# Binder variants against aldehyde-activating protein

The target is aldehyde-activating protein from Hyphomicrobiales.

Target sequence: MTGRVTGRCHCGEVQVSVISAPAEVTECHCSICRRYAPLWAYYQTGDVQLSGPTDIYRWGRQHIDFHRCHQCGCVMAWMPRGDYPECGINARMLDGFDLRAITLIVEEDSSV

Starting binder sequence: YAAYYDALDRMTPDERIDFVLEHVRAAAQSPLRRNRARRAIFAYHYTVGLDELERLNERYDGQAGTYAPEGRALMDAFVKVMLRARQ

Co-folded model of the target and the binder:
Amino acid sequence: MTGRVTGRCHCGEVQVSVISAPAEVTECHCSICRRYAPLWAYYQTGDVQLSGPTDIYRWGRQHIDFHRCHQCGCVMAWMPRGDYPECGINARMLDGFDLRAITLIVEEDSSV
Amino acid sequence: YAAYYDALDRMTPDERIDFVLEHVRAAAQSPLRRNRARRAIFAYHYTVGLDELERLNERYDGQAGTYAPEGRALMDAFVKVMLRARQ
Repeated sequence: MTGRVTGRCHCGEVQVSVISAPAEVTECHCSICRRYAPLWAYYQTGDVQLSGPTDIYRWGRQHIDFHRCHQCGCVMAWMPRGDYPECGINARMLDGFDLRAITLIVEEDSSV
Repeated sequence: YAAYYDALDRMTPDERIDFVLEHVRAAAQSPLRRNRARRAIFAYHYTVGLDELERLNERYDGQAGTYAPEGRALMDAFVKVMLRARQ
């Protein structure tokens, strides 16, 4: 179970590859994430590849691109604008492991 | 990730650096604190310019041995990549 892990949106048009299976996932409850319902696995941007046609949603200070499949709407990832070195991959889109067995970190909506 | 921006905008450079490093120090207390540190670093990055980033790095580097592995992992990844990318 070590090594690269891949995933896709429901329709298959968007694909994702990550350097290794996530050891933990974060359930974020900010306004956007409570609606998108992702399970974020954090990676350095150089350790992931996202390919295929996505639409981008931005909010607030506009520092994050939320990528969703252009056709089926699956939320695939958030990517930082500029040169920030970390991104988030929606682990719900990754294949090859039981997501229910992964350590879950539940974040409160506690941004000050 | 938006919540820290208003607070950071009101701070002096030294206050912002203290804010970030306090979050980084707390990262070892729990996975929630680690994620809060991640968010604080993110917001800080988009709030300050290179001169302040260098001041943060100098403060962190002088104290790096006093941080637990969880905080060091976040800061080392951030500082190395951002300062190297800017060279």

All structures and effects on binding are computed estimates, untested by experiment.

## Arg36→His and Ile41→Met

In the starting binder, which is the initial reference, Arg36 has no lasting target contact and Ile41 only grazes target Tyr84. The model suggests that replacing them with histidine and methionine leaves affinity far lower than before. The mutant cannot be placed reliably on the target, and the sparse original contacts do not explain why.

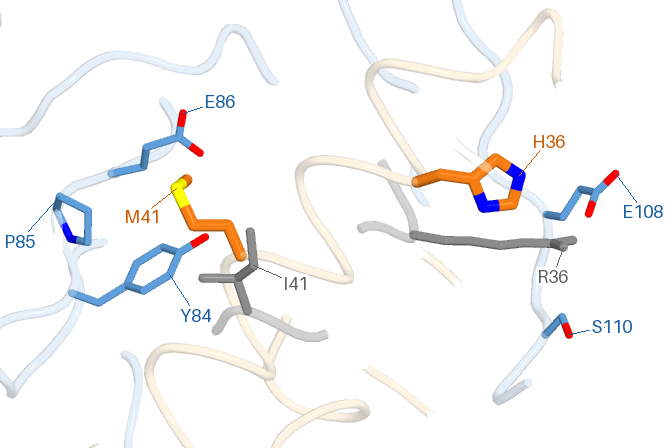
Arg36→His and Ile41→Met near target Tyr84, Glu86 and Glu108, with old side chains gray, new ones orange and target residues blue. The close-ups each come from a single predicted structure, whose polar contacts are dashed; the text counts only contacts that most of the models share.

## Asn35→Leu

Binder Asn35, in helix 3, hydrogen-bonds to target Thr26 and Glu107. Modeling suggests that with leucine here the binder loses affinity. Leucine touches both partners but cannot hydrogen-bond to them, a loss that probably outweighs the new bonds from binder Tyr1 and Arg39 to the target.

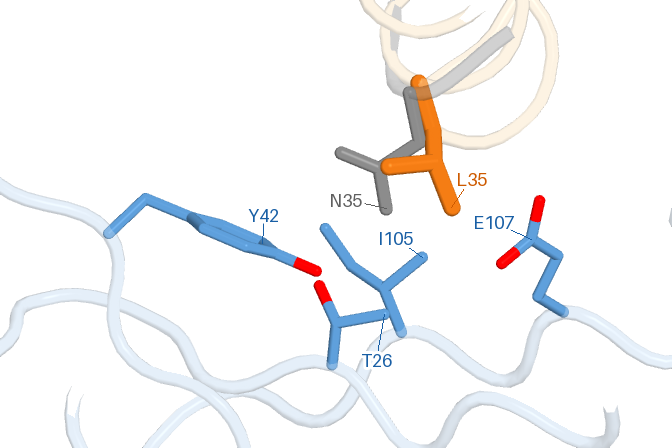
Asn35→Leu beside target Thr26, Tyr42, Ile105 and Glu107.

## Arg39→Phe and Met82→Ala

Binder Arg39 forms a salt bridge with target Glu107, while Met82, in helix 5, rests against target Tyr84 and Pro85. Under replacement by phenylalanine and alanine, predicted affinity moves downward. Phe39 lies against Glu107, Ala82 just brushes target Asp83, and binder Asn35 loses its bond to Glu107. Depriving that carboxylate of polar partners is a plausible cause, though neither replacement is isolated here.

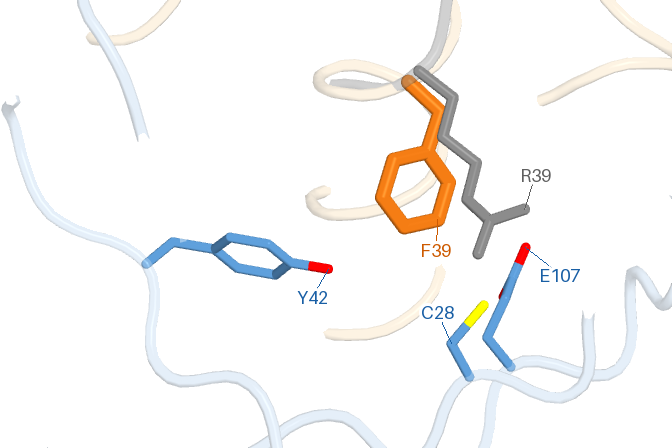
Arg39→Phe beside target Cys28, Tyr42 and Glu107.

## Phe42→Tyr

This mutant adds a hydroxyl to binder Phe42, which nestles among target His63, Ile64, Trp78 and Tyr84. Computed affinity is decreased relative to the reference. The tyrosine keeps those neighbors, reaches target Pro80 and bonds to the His63 backbone, but binder Tyr46 loses contact with Tyr84. In this background, accommodating the hydroxyl may disturb the adjacent packing.

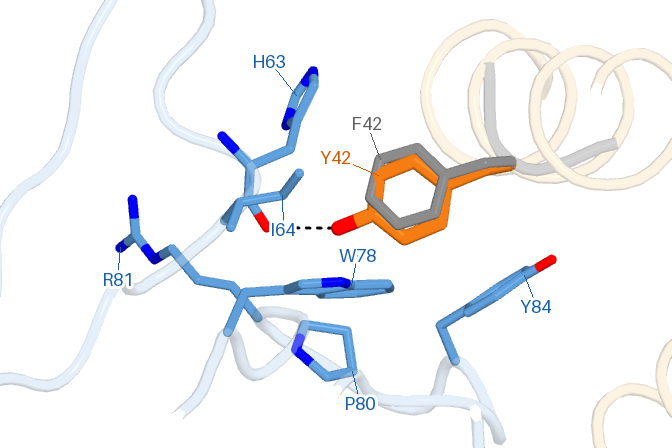
Phe42→Tyr among target His63, Ile64, Trp78, Pro80 and Tyr84.

## Tyr46→Leu

Binder Tyr46, in helix 3, lies against target His63 and Tyr84 and hydrogen-bonds to the backbone of target Arg81. The model suggests that leucine leaves affinity much lower than before. No dependable binding mode emerges, perhaps because a short, branched side chain cannot span the surface covered by an aromatic ring.

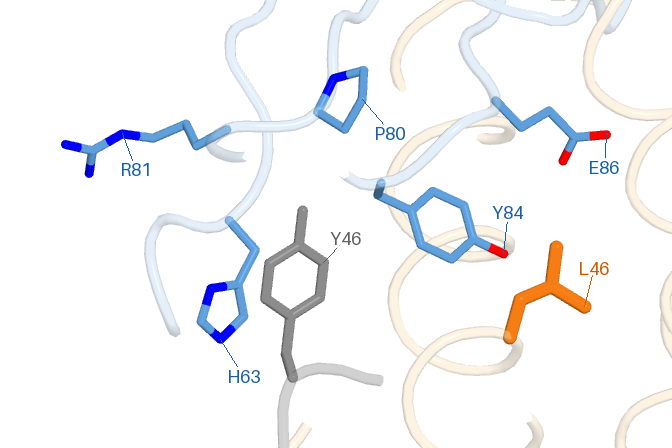
Tyr46→Leu overlaid on the reference pose, near target His63, Arg81 and Tyr84.

## Leu32→Lys

Binder Leu32, early in helix 3, leans on target Glu107. Modeling suggests that with lysine the binder retains about the same affinity, and the reference is kept. Lysine only skims target Ile105 and Val106 and forms no salt bridge with Glu107, so this position seems to contribute little.

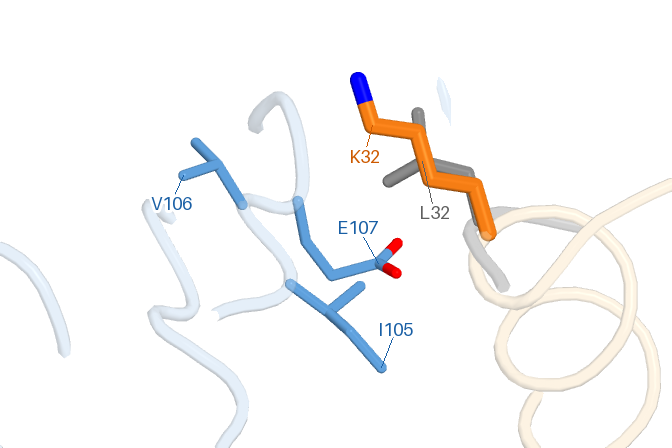
Leu32→Lys beside target Ile105, Val106 and Glu107.

## Asp9→Arg and Ile41→Val

Binder Asp9, in helix 1, makes a salt bridge with target Arg61, and binder Ile41 scarcely reaches target Tyr84. With arginine and valine in their places, predicted affinity moves sharply downward. The model finds no convincing complex. Repulsion between Arg9 and Arg61 is a reasonable guess, but both mutants altering Ile41 fare badly, so that replacement could also be responsible.

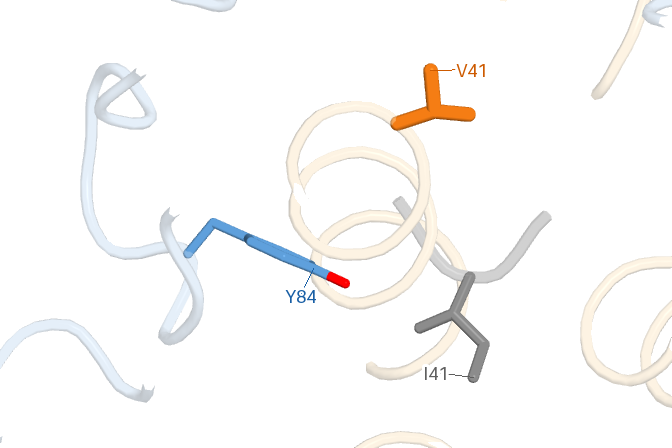
Ile41→Val overlaid on the reference pose, near target Tyr84.

## Arg38→His and Arg39→His

Histidines replace binder Arg38, which touches target Tyr42 and pairs with target Glu86, and binder Arg39, which pairs with target Glu107. Computed affinity is decreased relative to the reference. His38 hydrogen-bonds to Glu86, His39 makes only glancing contacts, and binder Tyr5 gains a bond to target His63. Shorter, mostly neutral side chains give up both salt bridges, probably weakening attraction to this acidic patch.

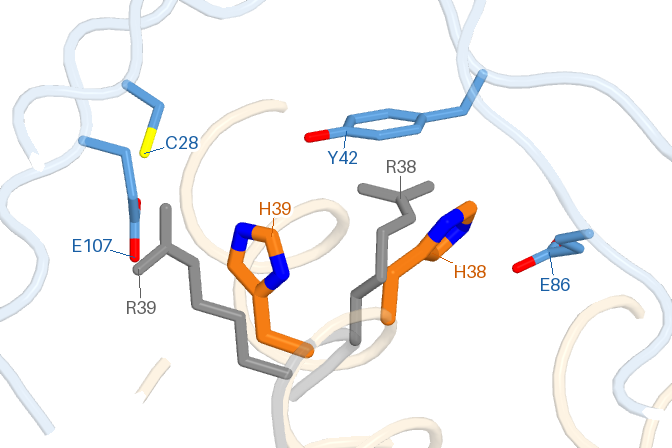
Arg38→His and Arg39→His facing target Tyr42, Glu86 and Glu107.

## Arg39→His and Phe78→Leu

Binder Arg39 is salt-bridged to target Glu107, and Phe78, in helix 5, sits against target Tyr84. The model suggests that histidine and leucine at these positions leave affinity higher than before, and this mutant becomes the reference.

His39 hydrogen-bonds to Glu107, while Leu78 touches target Glu86 as well as Tyr84. Binder Tyr5 bonds to target His63 and the binder's Ala77 backbone to target Gln44, although binder Asp6 loses its salt bridge to target Arg61. Leucine may let helix 5 settle better while histidine keeps Glu107 partnered, but the credit cannot be divided.

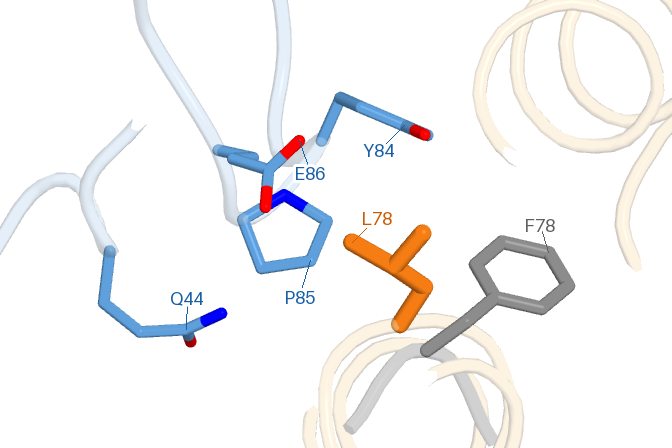
Phe78→Leu beside target Gln44, Tyr84, Pro85 and Glu86.

## Tyr46→Leu in the His39/Leu78 background

Binder Tyr46 still contacts target His63, Tyr84 and the Arg81 backbone. Modeling suggests that, upon replacement with leucine, the binder loses much of its affinity. Its placement is again uncertain, which suggests that the new background depends on this ring too.

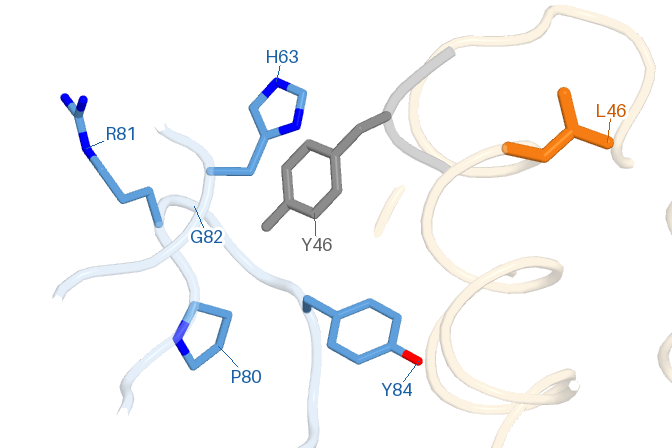
Tyr46→Leu overlaid on the reference pose, near target His63, Arg81, Gly82 and Tyr84.

## Phe42→Asn

Binder Phe42 occupies the patch formed by target His63, Ile64, Trp78 and Tyr84. Under replacement by asparagine, predicted affinity moves steeply downward. No trustworthy bound arrangement is found. A small polar amide is probably a poor match for these largely aromatic and nonpolar surroundings.

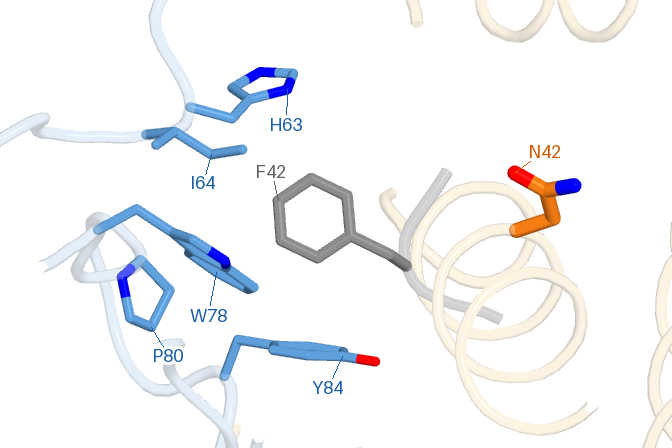
Phe42→Asn overlaid on the reference pose, among target His63, Ile64, Trp78 and Tyr84.

## Met82→Ala

Binder Met82, which lies against target Tyr84 and Pro85, is shortened to alanine, this time alone. Computed affinity is increased relative to the reference, and Ala82 is carried forward. Alanine hardly reaches Pro85. Binder Asp6 regains its salt bridge to target Arg61, while binder Tyr5 loses its bond to target His63 and binder Asn35 fits less closely against target Glu107. These contacts do not readily explain the gain, though less bulk may ease the fit of helix 5.

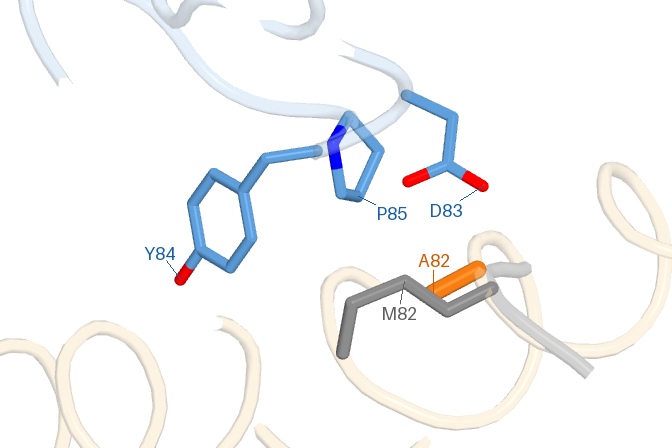
Met82→Ala beside target Asp83, Tyr84 and Pro85.

## Arg38→Asn

Binder Arg38 rests on target Tyr42 and forms a salt bridge with target Glu86. The model suggests that asparagine leaves affinity far lower than before. The mutant has no well-defined position on the target. Asparagine lacks both the reach and the charge of arginine, and either may matter for engaging Glu86.

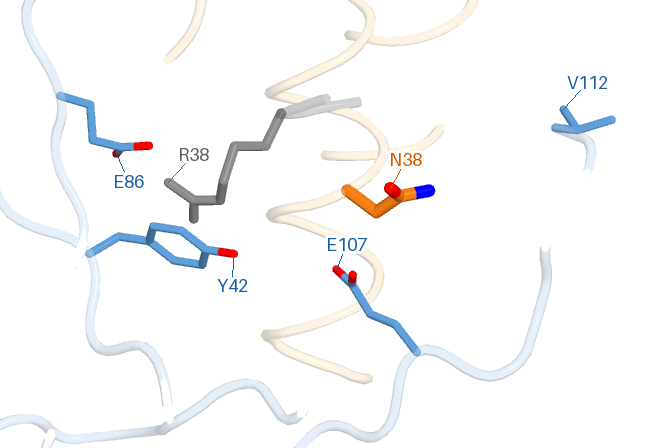
Arg38→Asn overlaid on the reference pose, near target Tyr42 and Glu86.

## Leu32→Gln and Tyr46→Trp

Binder Leu32 touches target Glu107, and binder Tyr46 meets target His63, Tyr84 and the Arg81 backbone. Modeling suggests that with glutamine and tryptophan the binder roughly retains its affinity, and neither is adopted. Gln32 lies against target Ile105. Trp46 covers target His63, Gly82 and Tyr84 without the backbone bond, suggesting that aromatic surface matters more here than the hydroxyl.

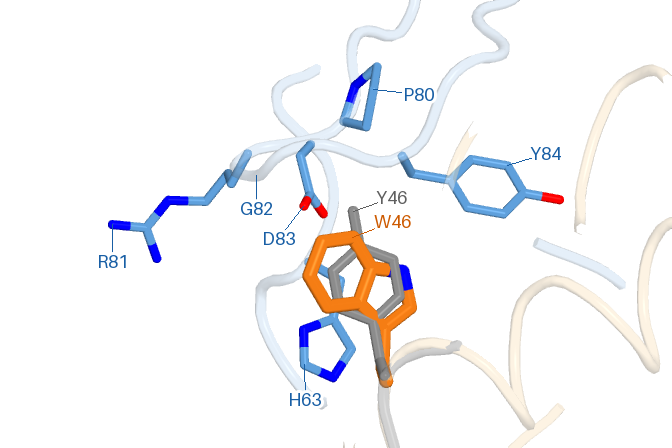
Tyr46→Trp beside target His63, Arg81, Gly82 and Tyr84.

## Asn35→Leu and Leu78→Ala

Binder Asn35 bonds to target Thr26 and Glu107, while binder Leu78 contacts target Tyr84 and Glu86. With leucine at 35 and alanine at 78, predicted affinity moves far downward. Leu35 touches target Thr26, Tyr42 and Glu107 without hydrogen bonds, and Ala78 keeps only Tyr84. Binder Tyr4, Arg38 and His45 also lose packing against target Val112, Glu86 and Asp83, respectively. Together the replacements appear to loosen the interface broadly.

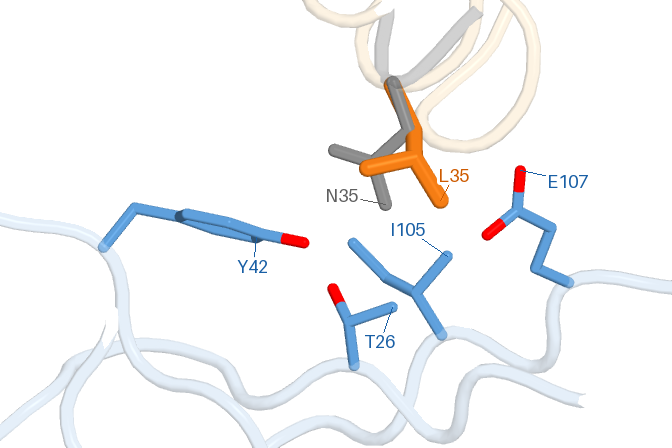
Asn35→Leu among target Thr26, Tyr42, Ile105 and Glu107.

## Asn35→Arg

Arginine replaces binder Asn35, the hydrogen-bond partner of target Thr26 and Glu107. Computed affinity is decreased relative to the reference. Arg35 forms a salt bridge with Glu107, bonds to target Tyr42 and touches target Cys28 and Thr26, but the hydrogen bond to Thr26 is gone. A compact amide may suit this site better than a long, flexible cation.

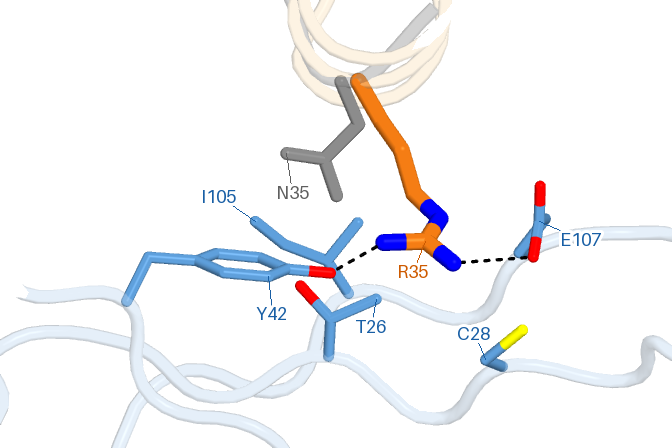
Arg35 replacing Asn35 beside target Thr26, Cys28, Tyr42 and Glu107.

## Tyr1→Met

Binder Tyr1 touches target Ile64 in the starting complex but has no stable partner in the current reference. The model suggests that methionine leaves affinity higher than before, making this mutant the reference. Met1 hydrogen-bonds through its backbone to target Ser111. The benefit may therefore come from how the terminus sits rather than from methionine's own packing.

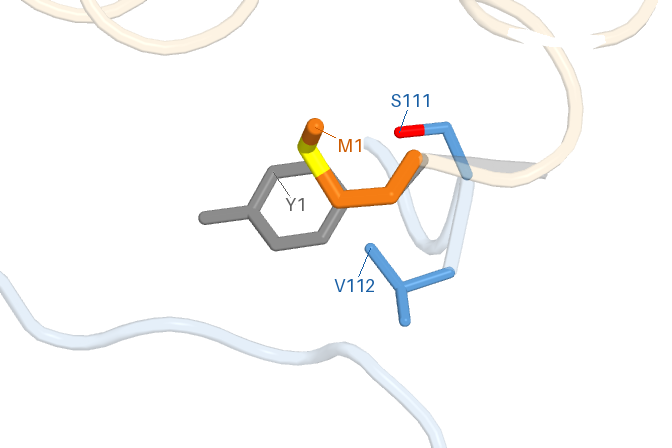
Tyr1→Met beside target Ser111 and Val112.

## Phe42→Tyr in the Met1 background

Binder Phe42 remains surrounded by target His63, Ile64, Trp78 and Tyr84. Modeling suggests that with tyrosine the binder keeps about the same affinity, and phenylalanine stays. The new ring contacts only Ile64 and Tyr84, and binder Leu78 parts from Tyr84. The contacts do not explain why tyrosine is tolerated here but costly in the starting binder.

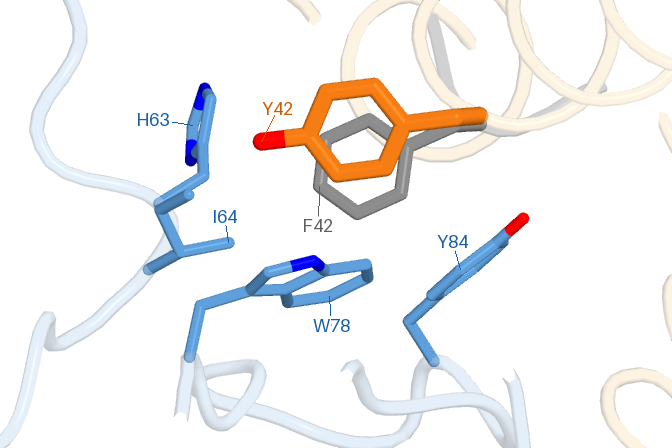
Phe42→Tyr among target His63, Ile64, Trp78 and Tyr84.

## Asn35→Arg in the Met1 background

Binder Asn35 still links target Thr26 and Glu107. Under replacement by arginine, predicted affinity drops sharply, so the reference stands. This time no reliable complex is obtained. The direction fits a preference for the compact amide, but the larger penalty is unexplained.

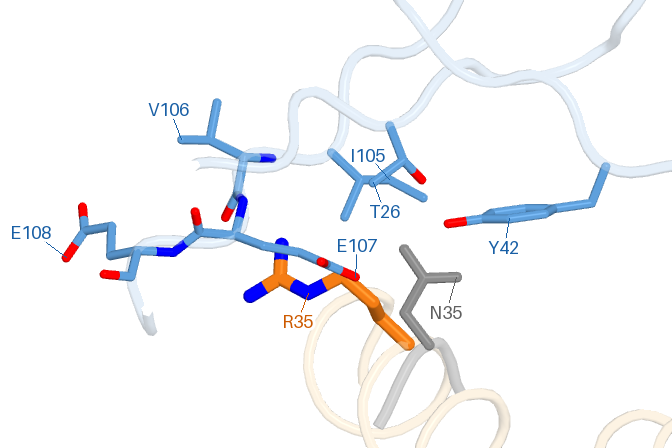
Asn35→Arg overlaid on the reference pose, near target Thr26, Tyr42 and Glu107.

## Tyr1→Met, Arg39→His, Phe78→Leu and Met82→Ala combined

The best design in the series carries these four replacements. It is predicted to bind far better than the starting binder, and its interface is modeled with confidence.

Final binder sequence: MAAYYDALDRMTPDERIDFVLEHVRAAAQSPLRRNRARHAIFAYHYTVGLDELERLNERYDGQAGTYAPEGRALMDALVKVALRARQ

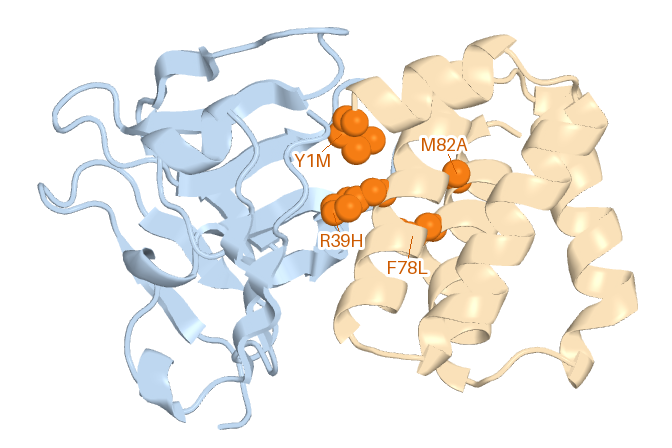
The final complex, with the target pale blue, the binder pale orange and side chains that differ from the start as orange spheres.

## What the predictions favor

Binder helix 3 carries the core of the interface. The predictions favor phenylalanine at 42, against target His63, Ile64, Trp78 and Tyr84, and a large aromatic at 46, where tyrosine and apparently tryptophan serve. They also favor Arg38 for target Glu86 and Asn35 for target Thr26 and Glu107. Position 39 seems to suit a polar partner for Glu107, while position 32 is permissive.

On binder helix 5, the preferred combination is leucine at 78, tested together with His39, and alanine at 82, near target Tyr84 and Pro85. At the binder's amino terminus, Met1 accompanies backbone bonding to target Ser111, and the acidic Asp6 and Asp9 pair with target Arg61.

The predictions argue against leucine or arginine at binder position 35, asparagine at 38 or 42, and leucine at 46. Reversing the charge at 9, altering Arg36 or Ile41, and introducing His38, Phe39 or Ala78 also warrant caution, although the evidence for these comes only from paired replacements.